User: Which surface of bacterial ATP synthase F1 subunit epsilon does this antibody Fv cover?

Target: MNLQLITPESAIFKGEVSSVTLPGEMGQLTVLPGHTVLLAKLASGKAKFTAKEGEKVYTLGPGTLEVSNDKVTVLVASATAQ

Starting Fv: VH: EVQLVQSGPELKKPGASVKVSCKASGYNFAIMILNWVRQAPGQGLEWMGWIVVLFDKRTYADDFKGRFVFSLDTSVSTAYLQISSLKAEDTAVYYCERESPPSNWGQGTLVTVSS VL: DIQVTQSPSSLSASVGDRVTITCITSTDSGKGLNWYQQKPGKVPKLLISGASNLQPGVPSRFSGSGSGTDFTLTISSLQPEDVATYYCLQDDKNVNTFGQGTKVEIK

Backbone model:
């Protein structure tokens, strides 16, 4: 599963992940490989994902999530590493 | 159904400018990520760069920094590629493509630069 | 500077043959590698994303494998409609890069 995490300033992360947990507007959501197509709004909150180099945690501003065919695209106002 | 419809073919002289349009429909344009791809006659595909519509964030491959400019008009769900100071080697088909599986390609725009 | 090298540059095979195309990237892309098909006179079409994810409507004779720097597109039984040029694309954080293409023809 591939994640791209993009803010207005930069592409924060682009790479393979085994899982992504995000602050959905309606609550926490987790994306795993094989997830169905999803378009959702994201609230401000913590995101967590597992990359080859280990677990990464970010504090996100609000934004959008698109999941399609194991591509996860996260467009958010801000992303700050924890 | 997502569709990308590009402007028609262009015949230009060296030194002129051209603006290729790519109109999107069937999806929320504001959240699209669009690639621009060039293919010279009989040659392979070249990735020119991309634009994140939500942020108007433009990224160019090194060979396309300078005379090539991406832009948007969100009121008409349209992305643009402008090429200034046209050279004969700019003769190519220019594609816009939506970055997300399943991807969608515009039909291509042939730009011919000839004296 | 990212370089993506496909091999072979061209091939000719018979209907029913197994065809293998390789793509070698100069940097580790993980599974960030896509395969495209371009038939003569047509726009390109995405076949495989994320190294191995077959796109909707693509025949099951197409498959992709690999990770890191070495990737393979396989056509298990070549058909006449598979005459095309095939491209890999490395999906990198900053810049995407196409391979030079592999032209596939029928003998």
């Amino acid at each position: 599963m591939n994640l791209q995490l993009i803010t207005p300033e930069s592409a924060i992360f682009k790479g393979e992940v085994s899982s992504v947990t995000l602050p959905g507007e309606m609550g926490q959501l987790t994306v795993l490989p094989g997830h169905t197509v999803l378009l959702a709004k994201l609230a401000s909150g913590k995101a967590k994902f597992t990359a080859k180099e280990g677990e990464k945690v970010y504090t996100l501003g609000p934004g959008t999530l698109e999941v399609s065919n194991d591509k996860v695209t996260v467009l958010v106002a801000s992303a700050t590493a924890q | 159904e997502v569709q990308l419809v590009q402007s028609g073919p262009e015949l230009k002289k060296p030194g002129a400018s051209v603006k290729v349009s790519c109109k999107a429909s069937g999806y929320n344009f504001a959240i699209m990520i669009l690639n621009w791809v060039r293919q010279a006659p009989g040659q392979g595909l070249e990735w020119m760069g991309w634009i994140v519509v939500l942020f108007d964030k433009r990224t160019y491959a090194d060979d396309f920094k300078g005379r090539f400019v991406f832009s948007l008009d969100t009121s008409v769900s349209t992305a643009y590629l402008q090429i200034s100071s046209l050279k004969a080697e700019d003769t190519a088909v220019y594609y816009c493509e939506r970055e997300s599986p399943p991807s969608n390609w515009g039909q291509g725009t042939l730009v011919t630069v000839s004296s | 500077d990212i370089q993506v090298t496909q091999s072979p540059s061209s091939l000719s095979a018979s209907v029913g043959d197994r065809v293998t195309i390789t793509c070698i990237t100069s940097t580790d892309s993980g599974k960030g590698l896509n395969w495209y098909q371009q038939k003569p006179g047509k726009v390109p079409k995405l076949l495989i994303s994320g190294a191995s994810n077959l796109q909707p409507g693509v025949p099951s004779r197409f498959s992709g494998s690999g990770s890191g720097t070495d990737f393979t597109l396989t056509i298990s039984s070549l058909q006449p409609e598979d005459v095309a040029t095939y491209y890999c694309l490395q999906d990198d954080k900053n810049v995407n890069t196409f391979g030079q293409g592999t032209k596939v023809e029928i003998k």

Expert: Mostly β-strands and adjoining loops, where hydrophobic I6, L39, L75 and V76 lie alongside charged K14, E66 and K71. Antibody residues are marked heavy or light and numbered sequentially along each chain; unmarked residues are the target's. All structures and binding effects here are computed, not measured, and may be mistaken.

User: What does heavy F55W/light G30S do?

Expert: It underperforms badly in silico. Heavy F55, in CDR-H2, rests against I6, T7, P8, L75 and V76, while light G30 has no lasting contact. The variant cannot be placed reliably. Tryptophan may be too bulky, but the edits are not tested apart.

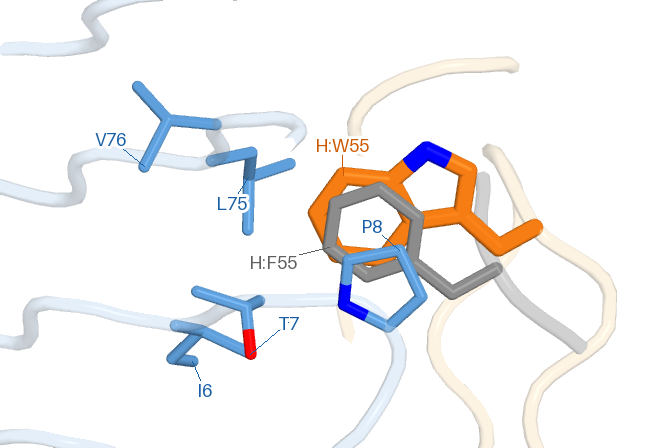
Heavy F55W near I6, P8 and L75, with the old side chain gray, the new orange and target residues blue. Dashes in these pictures mark polar contacts in a single prediction; the text counts only contacts that most of the models share.

User: And heavy P101Q, in CDR-H3?

Expert: This edit is expected to enhance affinity. Glutamine keeps proline's backbone hydrogen bonds to S68 and N69 and its contact with K71. Heavy S100 loses a hydrogen bond to E66, but heavy E99 gains one to Q4, and light K31 forms a salt bridge with E16. Removing proline may let the loop settle differently. This becomes the parent sequence, the base for further edits.

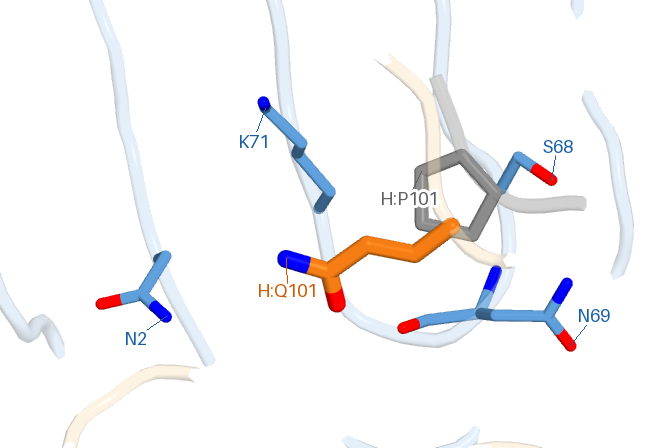
Heavy P101Q with S68, N69 and K71.

User: How about heavy E99R/light G50A?

Expert: A much weaker binder is expected. Heavy E99's bond to Q4 and salt bridge with K71 give way to a backbone hydrogen bond to K71, and light 50 stops grazing N2. Placing a positive charge beside lysine is the likelier cause.

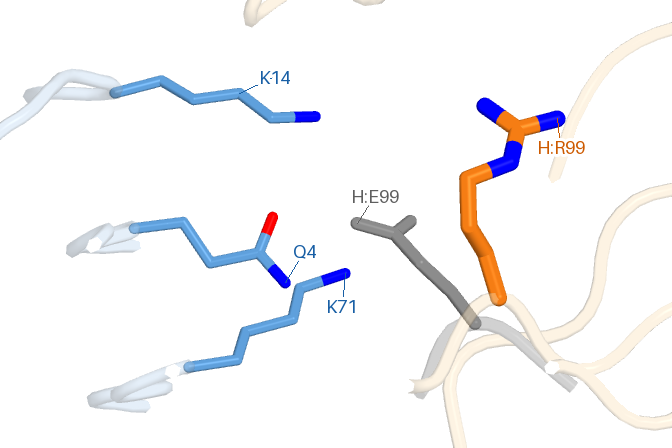
Heavy E99R with Q4, K14 and K71.

User: Heavy F55T alone?

Expert: It is expected to reduce affinity sharply, and no dependable pose emerges. Small, polar threonine probably cannot cover the hydrophobic patch around I6 and L75.

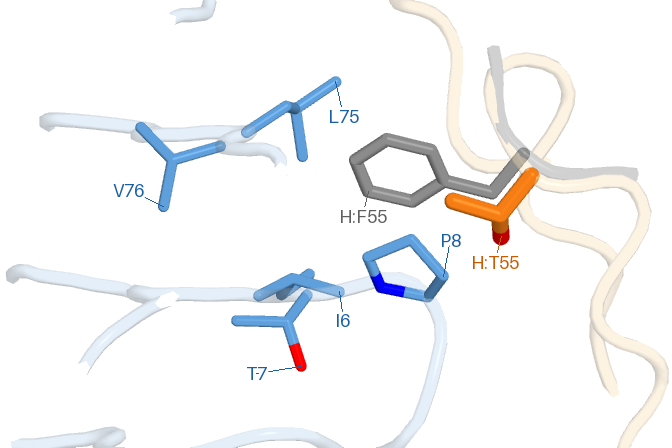
Heavy F55T laid onto the earlier design's pose, near I6, P8 and L75.

User: What about heavy E99D/light N53Y?

Expert: This design outperforms the parent sequence in silico. The shorter acid still engages Q4 and K71. In CDR-L2, tyrosine reaches N69 and D70, where asparagine had no stable contact, so the added surface may explain the gain. Both edits carry forward.

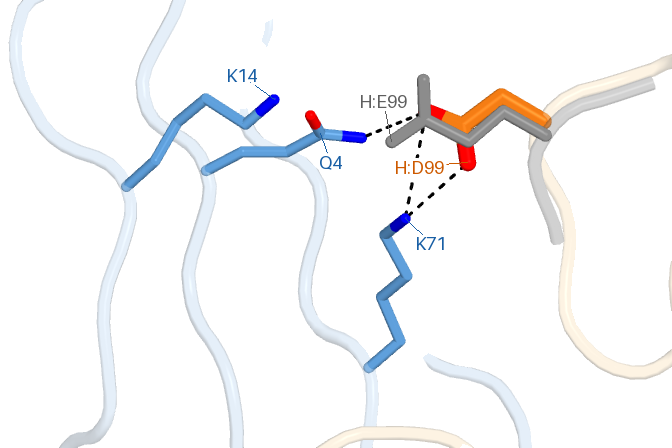
Heavy E99D with Q4, K14 and K71.

User: And heavy Q101F?

Expert: A stronger binder is expected. The backbone bond to S68 goes and the one to N69 stays, while the ring spreads across N2, N69, D70 and K71. Light Y53 now hydrogen-bonds to the N69 backbone. A flat ring plausibly suits the exposed backbone and side-chain carbons of this polar loop. The edit joins the parent sequence.

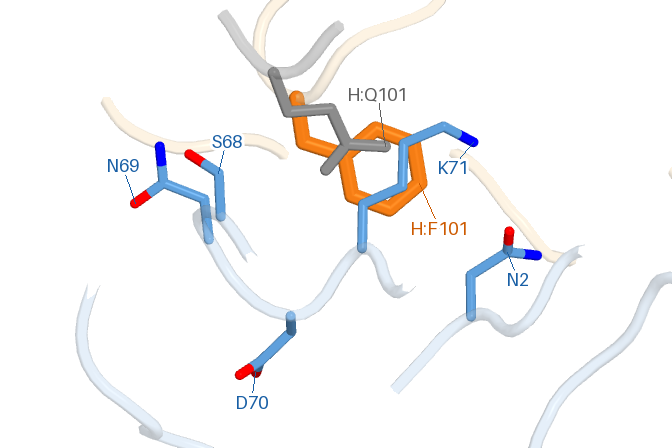
Heavy Q101F with N2, N69, D70 and K71.

User: What follows from heavy S100A/light D92S?

Expert: The pair underperforms by a wide margin in silico. Before and after, heavy 100 only brushes K71 and light 92 only brushes K14. Elsewhere, heavy V52 leaves I6 and light P56 leaves N69, but other contacts form, so the cause is unclear.

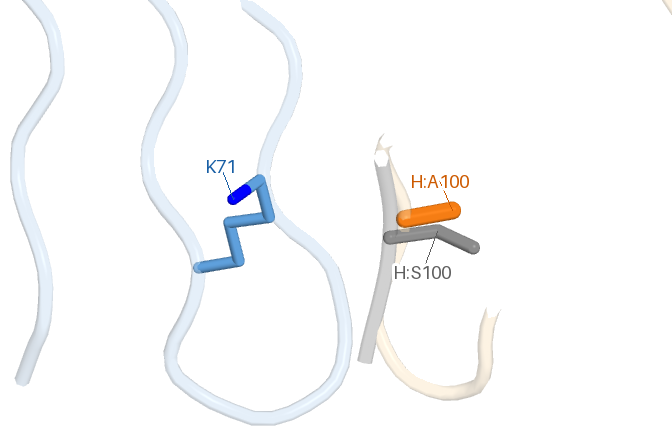
Heavy S100A beside K71.

User: Heavy P102N?

Expert: Affinity is expected to fall steeply. Proline merely skims N69, and asparagine makes no lasting contact. Yet heavy W50 and heavy V52 lose I6, and heavy F101 loses N2, suggesting that proline shapes CDR-H3 and helps seat the antibody.

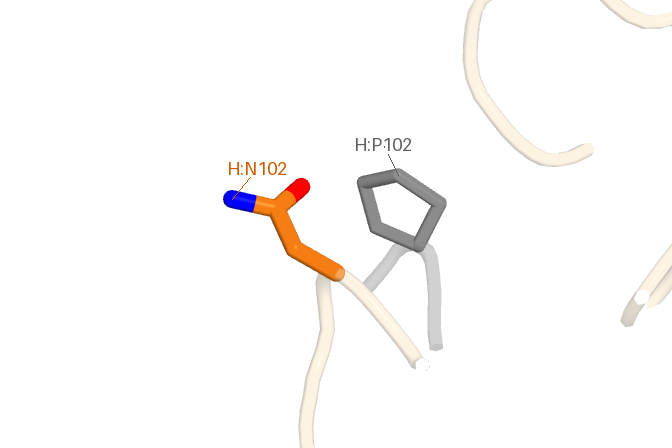
Heavy P102N, with the old binder laid onto the new pose.

User: What if heavy D99E restores the glutamate?

Expert: Expected affinity is about unchanged. Glutamate trades Q4 and K71 for a salt bridge with K14, so either acid seems to find a lysine. This hints that light N53Y supplied the earlier gain. The parent sequence keeps aspartate.

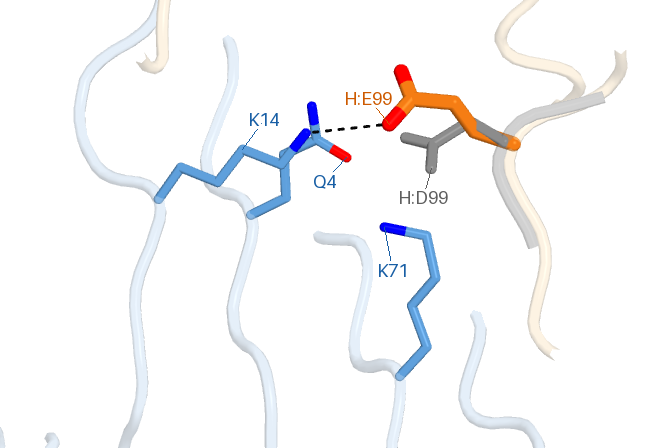
Heavy D99E with Q4, K14 and K71.

User: And heavy I31Y/light Y53T?

Expert: This is expected to be a far weaker binder. Heavy 31, in CDR-H1, keeps L39 but swaps E66 for T64. Threonine at light 53 loses both the N69 hydrogen bond and the D70 contact, probably for lack of reach. Either edit could be responsible.

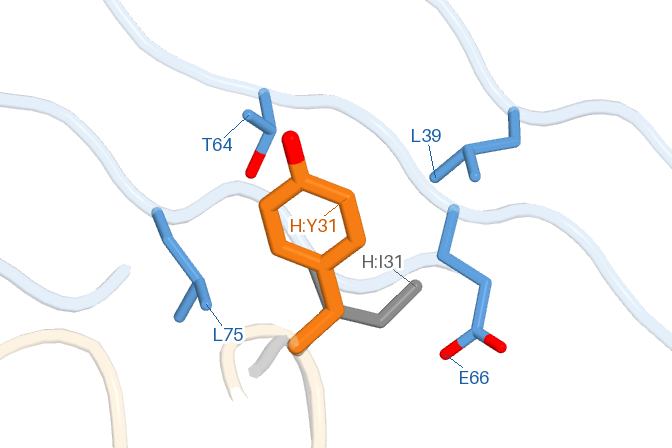
Heavy I31Y with L39, T64 and E66.

User: How does heavy F101D fare?

Expert: In silico, it underperforms greatly. Aspartate retains K71 and backbone bonds to the loop, but gives up the ring's fit against N2, N69 and D70. Its charge may also sit poorly near D70.

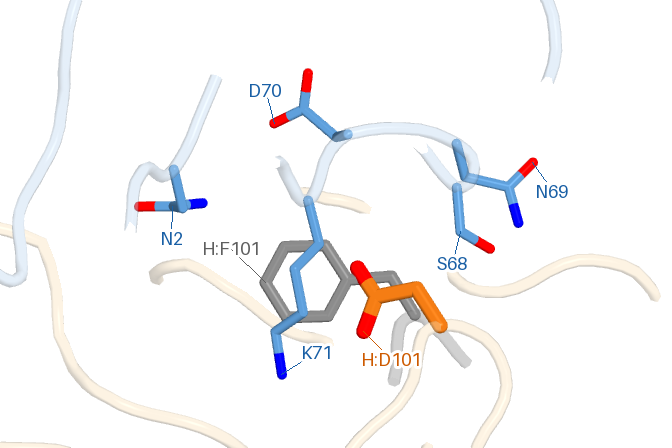
Heavy F101D with N2, N69, D70 and K71.

User: Heavy F55S/light D91A?

Expert: These edits are expected to reduce affinity greatly, and the pose becomes uncertain. They remove both the ring over the hydrophobic patch and the CDR-L3 acid that pairs with K14, so their effects cannot be separated.

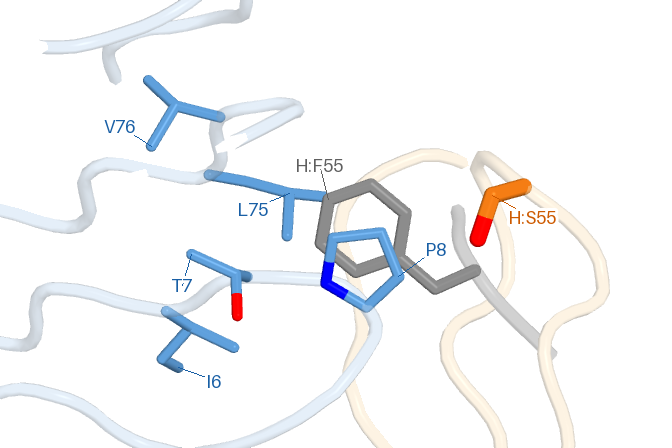
Heavy F55S near I6, P8 and L75.

User: What about heavy P102H/light D91W?

Expert: The expectation is a much weaker binder. Tryptophan lies against N2, K14 and K71 but cannot form the K14 salt bridge. Histidine grazes V37 instead of N69, and neighboring heavy F101 loses N2 and its bond to N69. Lost charge pairing and altered loop shape may both contribute.

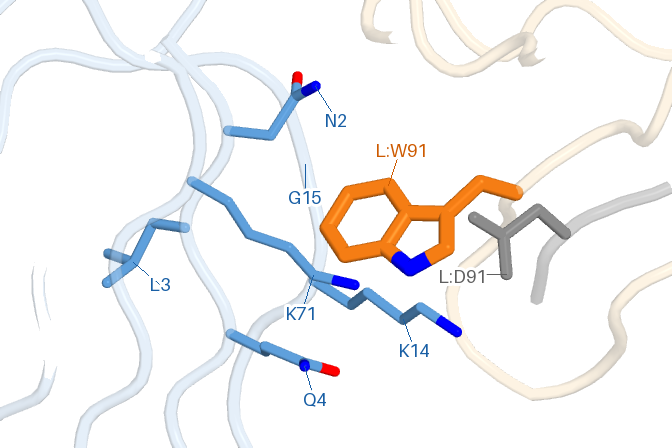
Light D91W with N2, K14 and K71.

User: And heavy F55I?

Expert: It underperforms the parent sequence heavily in silico. Isoleucine holds T7 and P8 but misses I6, L75 and V76. Hydrophobicity alone seems insufficient without phenylalanine's reach and shape.

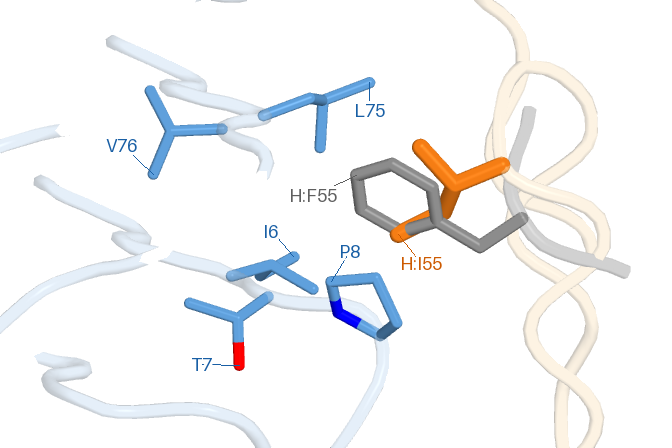
Heavy F55I with I6, T7, P8, L75 and V76.

User: What does heavy F101M do?

Expert: It is expected to reduce affinity by a large amount. Methionine touches K71 and bonds through its backbone to S68 and N69, but loses N2 and D70, while light Y53 loses its hydrogen bond. A flexible chain apparently cannot replace the ring.

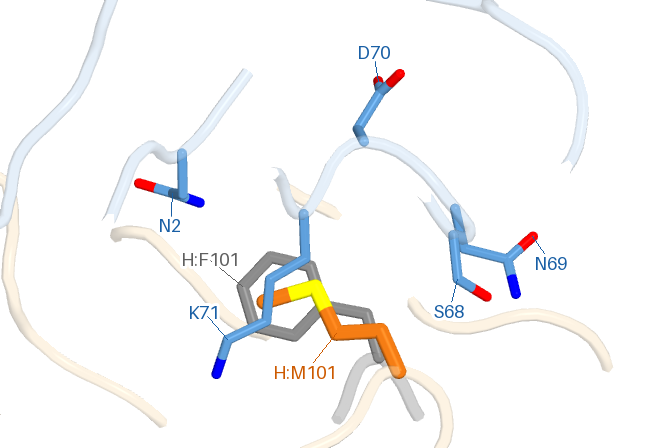
Heavy F101M with N2, N69, D70 and K71.

User: Heavy D99A/light Y53H?

Expert: A far weaker binder is expected. Alanine forfeits the Q4 hydrogen bond and K71 salt bridge, and histidine, though aromatic, fails to hold N69 or D70. Both losses could matter.

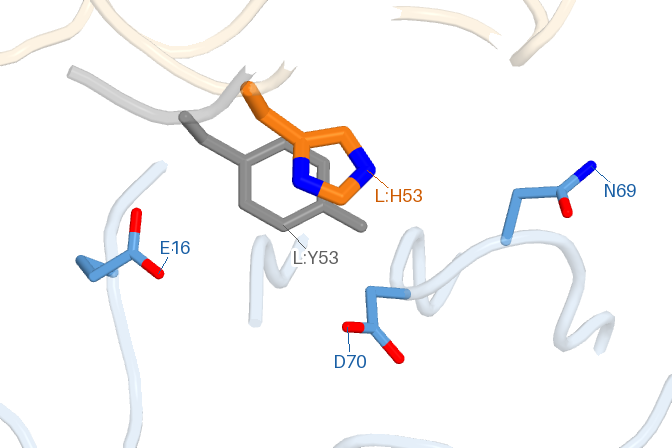
Light Y53H with E16, N69 and D70.

User: And heavy D99S/light K93F?

Expert: This design underperforms severely in silico, with no trustworthy pose. Serine removes the charge facing K71. Phenylalanine replaces a CDR-L3 lysine that lies along A11 and K14 and hydrogen-bonds to the I12 backbone, which its ring cannot do. Neither edit is isolated.

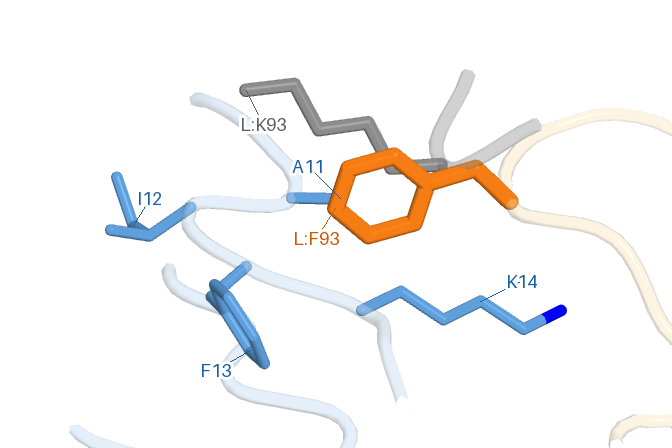
Light K93F with A11, I12 and K14.

User: How about heavy F55G?

Expert: Affinity is expected to drop sharply, and the antibody finds no reliable placement. Glycine leaves no side chain to cover the hydrophobic patch, and may also loosen CDR-H2.

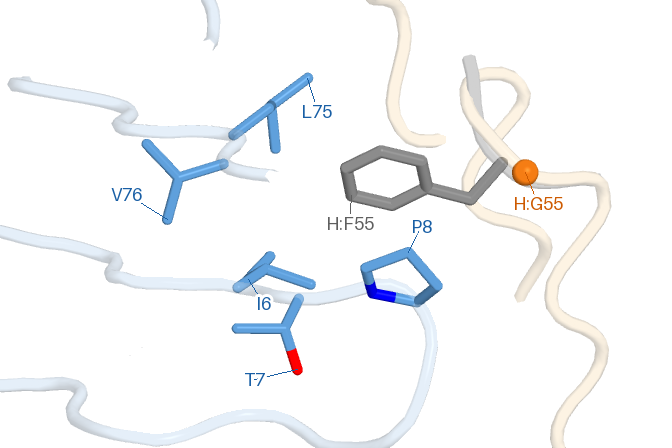
Heavy F55G laid onto the earlier design's pose, near I6, P8 and L75.

User: Which design comes out best overall?

Expert: The one carrying heavy E99D/P101F and light N53Y. It is expected to be a far stronger binder than the starting Fv, and its interface is modelled with confidence.

Final Fv: VH: EVQLVQSGPELKKPGASVKVSCKASGYNFAIMILNWVRQAPGQGLEWMGWIVVLFDKRTYADDFKGRFVFSLDTSVSTAYLQISSLKAEDTAVYYCERDSFPSNWGQGTLVTVSS VL: DIQVTQSPSSLSASVGDRVTITCITSTDSGKGLNWYQQKPGKVPKLLISGASYLQPGVPSRFSGSGSGTDFTLTISSLQPEDVATYYCLQDDKNVNTFGQGTKVEIK

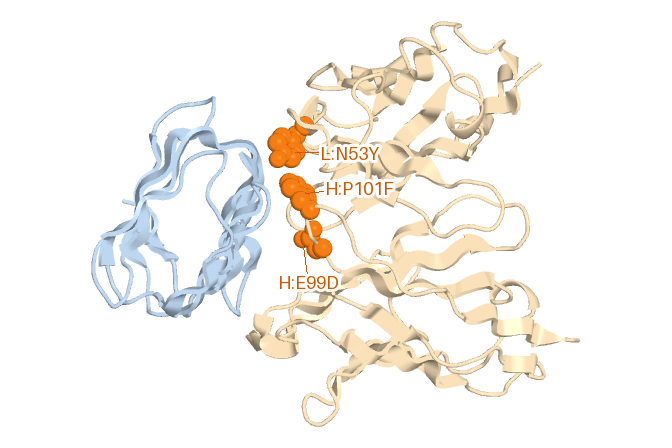
The final complex, with the target pale blue, the binder pale orange and side chains that differ from the start as orange spheres.

User: So what does this target want from a binder?

Expert: The predictions favor phenylalanine at heavy 55 over the I6, P8, L75 and V76 patch, flanked by hydrophobic heavy W50, heavy V52 and heavy L54. At the N69–D70 loop they favor phenylalanine at heavy 101 and tyrosine at light 53, with heavy P102 probably holding CDR-H3 in shape. The target's lysines appear to want acids: aspartate or glutamate at heavy 99, and aspartate at light 91. Heavy Y27 and heavy R98 engage E66, and light K93 bonds to the I12 backbone, though none is tested alone.

The predictions argue against smaller or non-aromatic replacements for either phenylalanine, and against asparagine at heavy 102. On less certain evidence from paired edits, they also disfavor tryptophan at heavy 55, shortening light Y53, and neutralizing or reversing the acids that face K14 and K71.